# Fitting an antibody Fv to a bacterial DUF4268 domain

The site on this bacterial DUF4268 domain-containing protein posed a mixed chemical problem. Its helices offered methionine and leucine among charged side chains, while its loops were rich in acids and exposed glycine backbone. A binder had to cover the greasy parts while accommodating the polar groups around them.

Target: MKDYAKVVIEKKGLSSLQESINIGKQVMEQKLAAYKKKIEKFEQARGMDTKTFTMLFNKGELGDNKEWIEWDHVANVANLLNRKIHDLENLKYEY

Starting Fv: VH: EVQLVQSGAEVKKPGESLKISCKGSGYTFTDYFLHWVRQAPGQRLEWMGSINPRYGTPAYNQKFKDRFVFSLDTSVSTAYLQISSLKAEDTAVYYCARYSDTGFDYWGQGTTVTVSS VL: DIQMTQSPSSVSASVGDRVTITCSASQGDSDLLNWYQQKPGKAPKLLIYHANKLQSGVPSRFSGSGSGTDFTLTISSLQPEDFATYYCQYGYDGSFTFGGGTKLEIK

Structure prediction before any mutation:
Amino acid sequence: MKDYAKVVIEKKGLSSLQESINIGKQVMEQKLAAYKKKIEKFEQARGMDTKTFTMLFNKGELGDNKEWIEWDHVANVANLLNRKIHDLENLKYEY
Amino acid sequence: EVQLVQSGAEVKKPGESLKISCKGSGYTFTDYFLHWVRQAPGQRLEWMGSINPRYGTPAYNQKFKDRFVFSLDTSVSTAYLQISSLKAEDTAVYYCARYSDTGFDYWGQGTTVTVSS
Amino acid sequence: DIQMTQSPSSVSASVGDRVTITCSASQGDSDLLNWYQQKPGKAPKLLIYHANKLQSGVPSRFSGSGSGTDFTLTISSLQPEDFATYYCQYGYDGSFTFGGGTKLEIK
């Protein structure tokens, strides 16, 4: 069961909060788009999708290569950004 | 079950074109790169390249950058290999195969192409 | 580009024999070396992946070993159905390179 929190603010501050959240979401979306292009380049160069790469990397089946570490990092950040954007899209406003 | 089903054998003359299809089923087609592998009569397996099924972006072995075009139609889970200006040395069996964390785990049955001069 | 040297190019053996096939990569330090069996008129079939892992449904008489650049496929007790050509395949730097193949003939 999810654990929910409520935040209480004065009504006059609501528009400023919503604007800040929207700006932050836009920044995350821009960063996610850039990371998706990096992912596409990794996939294209190696002839495999990132899910396949992640399975190989986590199993220790790949050698030590700076590129593998970077690909894994980019994939993890993209997943994190996706989750954060989703969380912001699911915010509820009661006033 | 995972299957890759290729179009039937082709007999062609030099200078003609052909298009081989490879239809995937039993898995999410856009989750795995699809690769093309050639085998001339009595010869080794030869990797030709791949196509990213999510974006349709091909990558070619340098040897196959000319006259060979990979494409796909994700709405019918099908990849295509088009060969233009056919030559006698294009006589071979052409396979599609998907690449997963276990390697080329599923292969099409092969399409035999005969180019008679 | 990575070059694969597979040997022998052919071998003739009897049912029950132990057969060993080798592949060497010109460079590399990963275990992404796979072994395939190809019978006449058929597509290749995956036997061993990542040097030493047996694919589902493959008899336990097949085994793989090695790491880095040198790899071995072993058939511990040859059966009549093992007549085939065997290929190694290495995917290290974005190319998917097959070895030259080993034709296994049953005496």

All structures and binding outcomes here came from computation, and none was measured. H: and L: mark the antibody's heavy and light chains, each numbered sequentially, and target residues have no prefix. Each variant was compared with the parent sequence, meaning the best design up to that point.

## H:F33W

H:F33, in CDR-H1, lay against E43, Q44, G47, M48 and D49, where a target helix runs into a loop. Tryptophan made a poorer predicted binder. The variant could not be placed reliably, so crowding by the larger ring was only a guess.

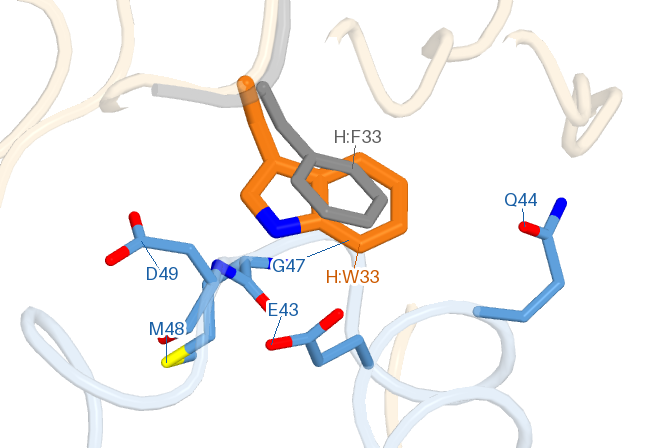
H:F33W overlaid on the parent's pose near E43, Q44 and G47–D49, with the old side chain gray, the new one orange and target residues blue. Each close-up shows one of several predicted models, with close polar atoms joined by dashes; some don't hold up in repeat predictions, and the text doesn't count them.

## H:D101F

In CDR-H3, H:D101 rested against M55 and L56 and formed a salt bridge with K59. The modelled interaction got stronger with phenylalanine, and the swap was kept. The ring lay across M55, L56 and K59, so covering this largely hydrophobic helix face was probably worth more than the ion pair. Elsewhere, L:S30 gained a hydrogen bond to the E61 backbone, and L:D31 came close to the like-charged E61.

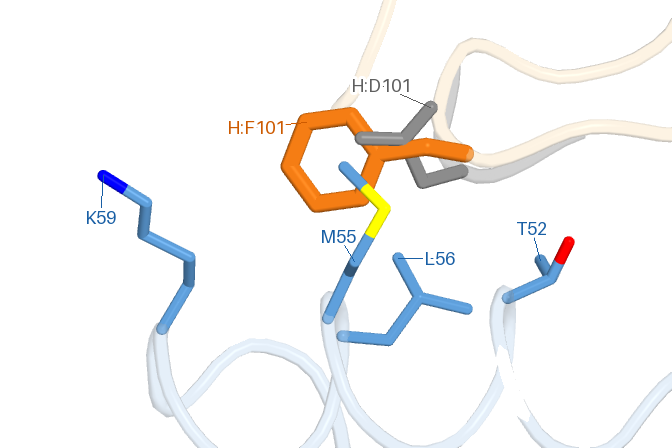
H:D101F beside T52, M55, L56 and K59.

## H:T28S and L:F96Y

H:T28 had no consistent target contact, whereas L:F96 in CDR-L3 sat against R46 and G47. The pair was predicted to impair binding severely, and no dependable pose emerged. A hydroxyl with little room or no partner at L:96 was a plausible cause, though untested alone.

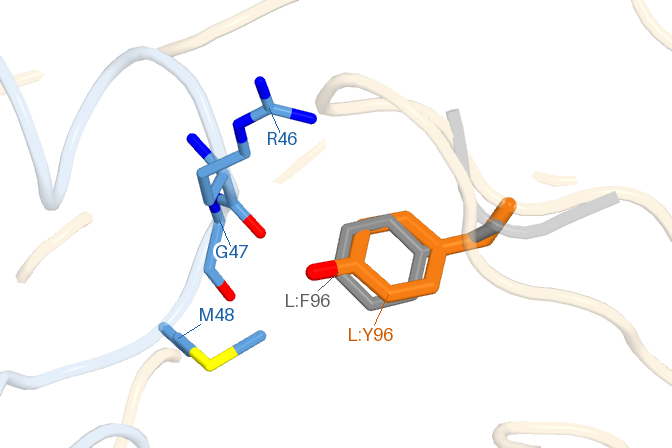
L:F96Y overlaid on the parent's pose near R46, G47 and M48.

## H:Y99L and L:D31K

H:Y99 contacted M48, and L:D31 in CDR-L1 faced E61. This variant was a better predicted binder and became the parent sequence. Leucine kept the M48 contact, lysine just brushed E61, and L:D93 replaced L:Y92 in bonding to R46 through its backbone. Relief of acid–acid repulsion was a likely contributor, although the swaps were not separated.

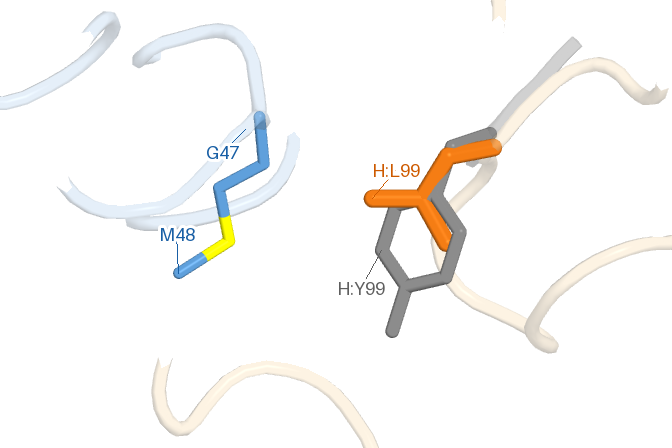
H:Y99L beside G47 and M48.

## H:Y32L and L:G91N

H:Y32 grazed D49, and L:G91 made no regular contact. Together the swaps were predicted to improve binding greatly, and both were carried forward. The new side chains made only glancing contacts, leucine with D49 and T52 and asparagine with M48. L:K31, however, now lay against E61 and shared a backbone-to-backbone hydrogen bond with it, while L:L32 and L:Y92 lost some packing. The loops may have settled differently, but the contacts did not explain so large a gain.

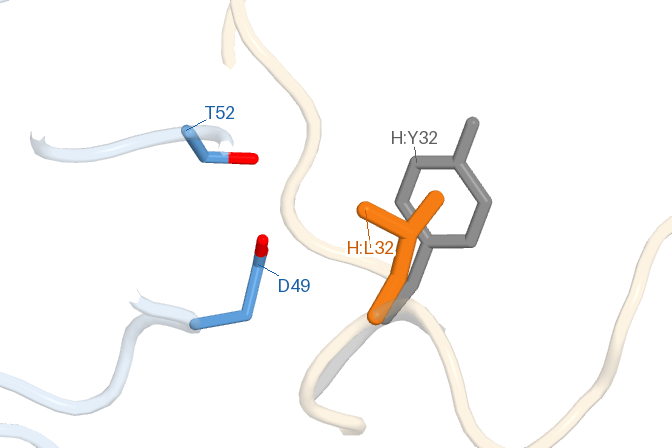
H:Y32L near D49 and T52.

## H:S100T and L:F96I

H:S100 lightly touched T52, and L:F96 now only skimmed R46 and G47. The modelled interaction became much weaker. Threonine kept the faint T52 contact, but isoleucine no longer reached the target consistently. Either β-branched residue might have disturbed its CDR3 loop.

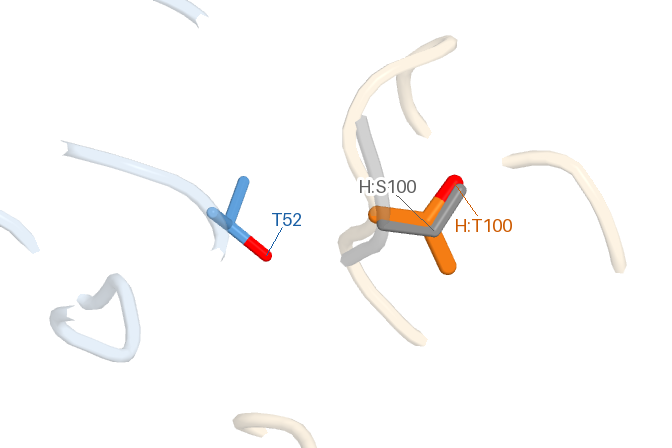
H:S100T near T52.

## H:D31A and L:G94D

H:D31 sat at the margin by D49, and L:G94 just reached A45 and R46. These swaps were expected to hurt. Both new residues stayed peripheral, and although L:N91 gained a hydrogen bond to R46, L:D93 lost its salt bridge there. Replacing glycine may have altered the CDR-L3 turn.

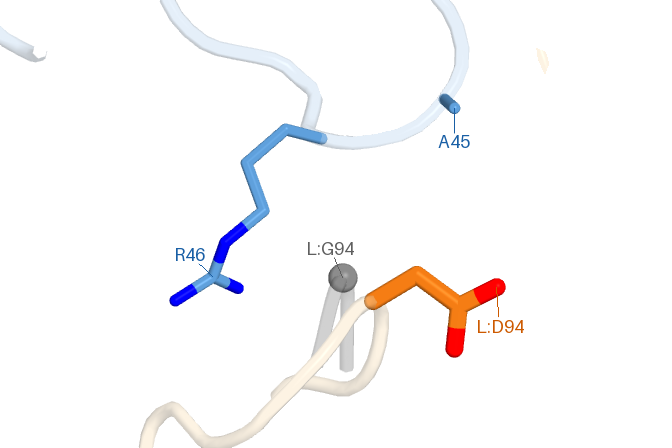
L:G94D near A45 and R46.

## H:F101I and L:D93A

H:F101 covered M55, L56 and K59, while L:D93 held R46 by a salt bridge and a backbone hydrogen bond. The result was a far poorer predicted binder. Isoleucine reached the same residues as the ring, but alanine lost both bonds to R46. That polar loss was the more visible cause, though thinner coverage of the helix could also have mattered.

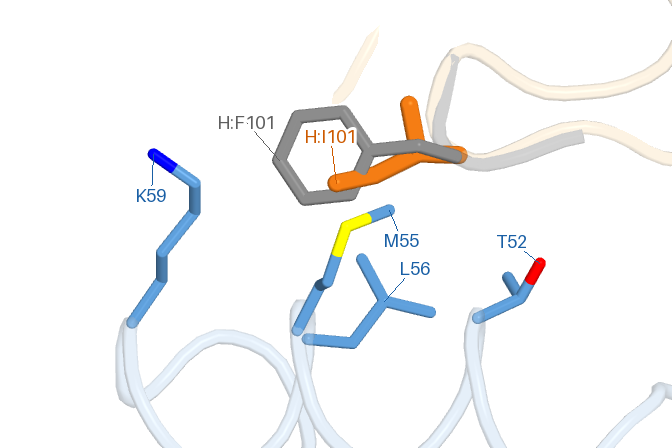
H:F101I beside T52, M55, L56 and K59.

## H:F33V and L:S30M

H:F33 spanned E43, G47, M48 and D49, and L:S30 skirted E61, L62 and G63. The combination was predicted to be neutral, so the parent sequence stayed. Valine retained only G47 and M48, methionine leaned on L62, and H:T57 gained contact with E40, while L:D29 let go of G63 and D64. Gains and losses may have cancelled.

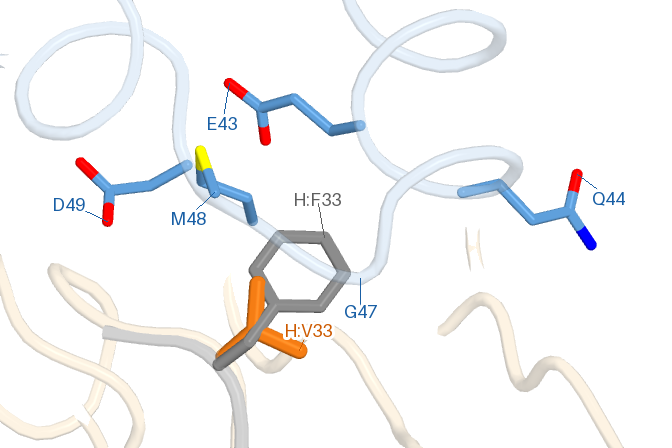
H:F33V beside E43, Q44 and G47–D49.

## H:S100Y

H:S100 had only its faint contact with T52. Tyrosine was predicted to be strongly deleterious, and the complex could not be modelled with confidence. As with threonine earlier, anything larger than serine may have fitted poorly within CDR-H3.

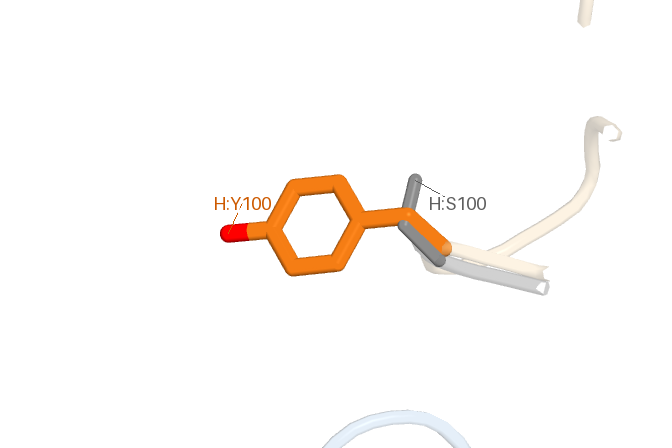
H:S100Y overlaid on the parent's pose, with no target residue close enough to draw.

## L:D29N and L:K31D

L:D29 lay against G63 and hydrogen-bonded to the D64 backbone, despite that residue's like charge. L:K31 engaged E61. The modelled interaction got weaker with these swaps. Asparagine kept G63 but lost the D64 bond, and aspartate kept the backbone bond to E61 but restored the repulsion. L:D93 also lost its backbone bond to R46. Any of these could have contributed.

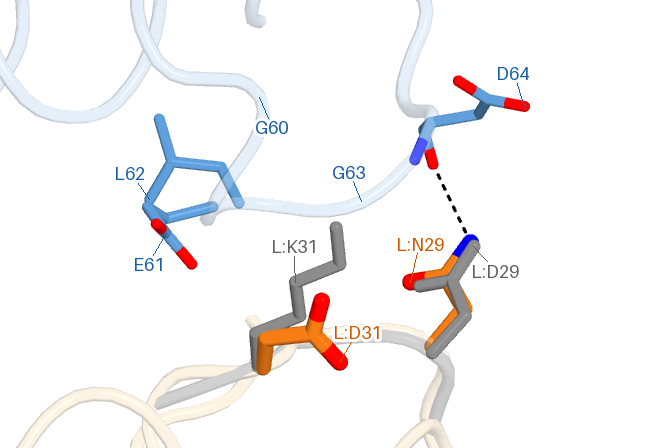
L:D29N and L:K31D along the G60–D64 loop.

## L:G94N

L:G94 made only marginal contact with A45 and R46. Asparagine alone was predicted to impair binding, although those contacts persisted. Since the aspartate variant had also fared worse, the turn probably favored glycine's backbone freedom.

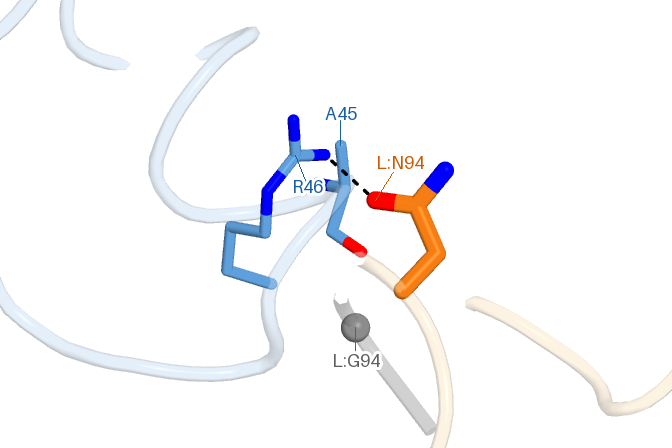
L:G94N near A45 and R46.

## L:D93Y

L:D93 bound R46 through both its backbone and its carboxylate. Tyrosine was expected to hurt. It preserved the backbone bond, hydrogen-bonded to N65 and lay against N65 and W68, but it gave up the salt bridge. The added contacts apparently could not replace that charge pair, consistent with the alanine variant.

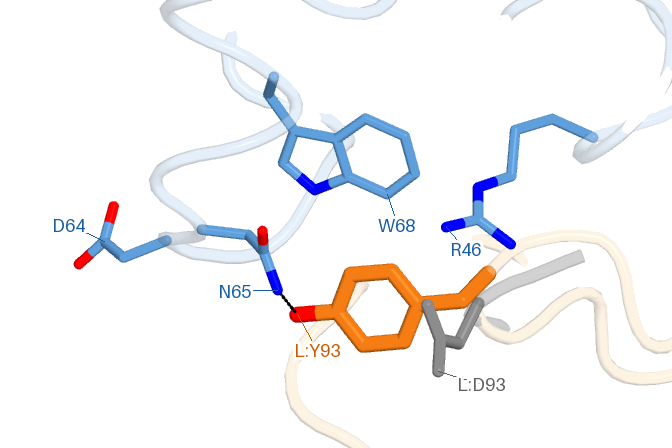
L:D93Y among R46, D64, N65 and W68.

## H:L99Y and L:K31R

H:L99 touched M48, and L:K31 lay along E61. Predicted binding was essentially unchanged, and neither swap was kept. Tyrosine still met M48, while arginine retained the E61 contacts and added a salt bridge. Unless the effects offset each other, this suggested that the earlier gain at these positions owed more to removing the acid at L:31 than to leucine at H:99.

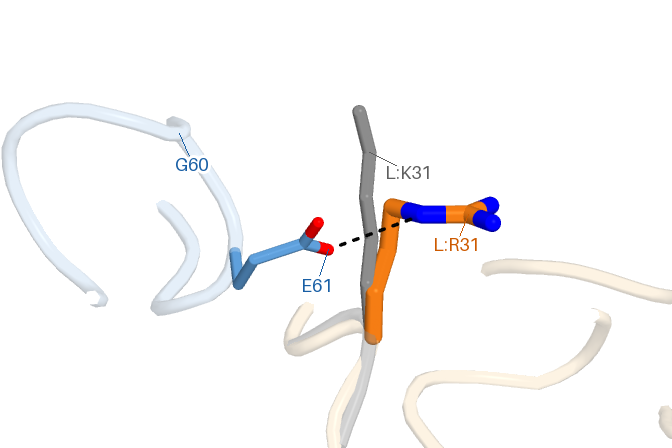
L:K31R beside G60 and E61.

## H:F33V and H:A59S

H:F33 bridged E43 and G47–D49, and H:A59 in CDR-H2 contacted Q44. This variant was neither a better nor a poorer predicted binder, and the parent sequence stood. Serine kept Q44, valine again kept G47 and M48, and H:T57 again picked up E40. The ring's wider reach seemed dispensable.

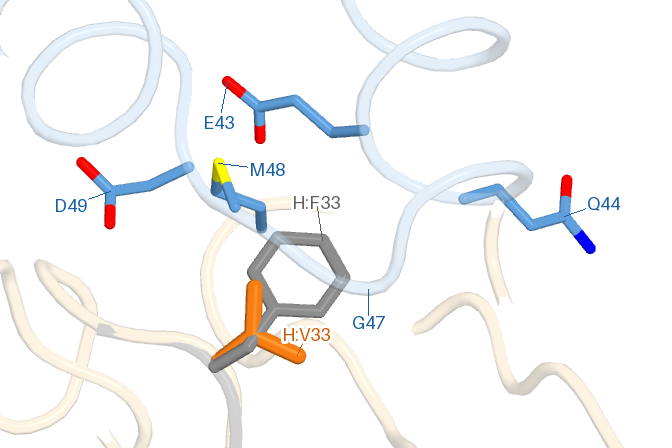
H:F33V with E43, Q44 and G47–D49.

## H:L32Y and H:F101P

H:L32 grazed D49 and T52, and H:F101 lay over M55, L56 and K59. The swaps were predicted to be highly deleterious. Tyrosine brushed only D49, while proline contacted T52 and M55 and left L56 and K59. Lost helix coverage and a constrained CDR-H3 backbone were likely causes, but the reversal at H:32 could have shared the blame.

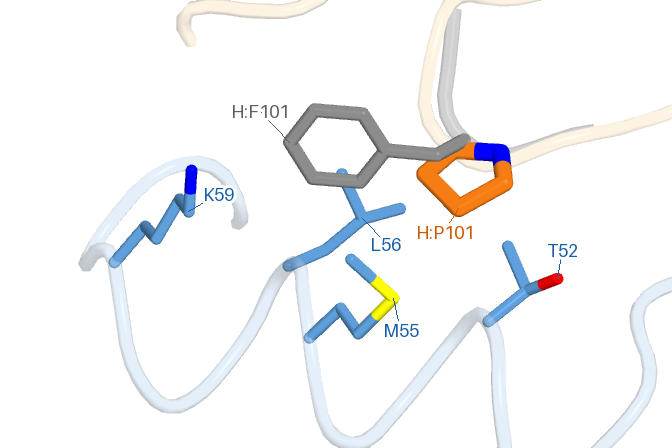
H:F101P beside T52, M55, L56 and K59.

## The resulting Fv

The best design carried H:Y32L, H:Y99L, H:D101F, L:D31K and L:G91N. It was a far better predicted binder than the starting Fv, with a moderately confident modelled interface.

Final Fv: VH: EVQLVQSGAEVKKPGESLKISCKGSGYTFTDLFLHWVRQAPGQRLEWMGSINPRYGTPAYNQKFKDRFVFSLDTSVSTAYLQISSLKAEDTAVYYCARLSFTGFDYWGQGTTVTVSS VL: DIQMTQSPSSVSASVGDRVTITCSASQGDSKLLNWYQQKPGKAPKLLIYHANKLQSGVPSRFSGSGSGTDFTLTISSLQPEDFATYYCQYNYDGSFTFGGGTKLEIK

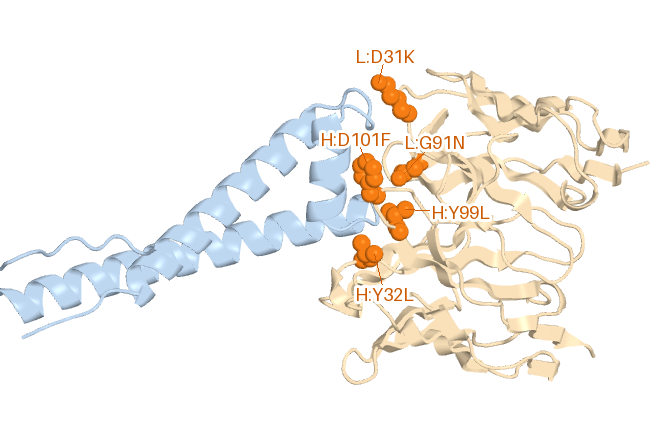
The final complex, with the target pale blue, the binder pale orange and the changed side chains as orange spheres.

## What the target wants from a binder

The predictions favored a broad hydrophobic side chain at H:101 over M55, L56 and K59, and an aspartate at L:93 to pair with R46. Opposite E61, they favored lysine or arginine at L:31. Hydrophobic residues suited the G47–M48 segment, with phenylalanine or valine tolerated at H:33 and leucine or tyrosine at H:99. H:L32 and L:N91 were favored as a pair, for unclear reasons.

The modelled interface also rested on hydrogen bonds from H:H35 to G47, from CDR-H2 to E40, E43 and Q44, and from L:D29 to D64. L:L32 and L:H50 helped cover L56. Most of these positions were never varied.

The predictions argued against tryptophan at H:33, bulk at H:100 and replacing glycine at L:94. On evidence from paired swaps only, they also disfavored an acid at L:31, proline or isoleucine at H:101 and replacing L:F96.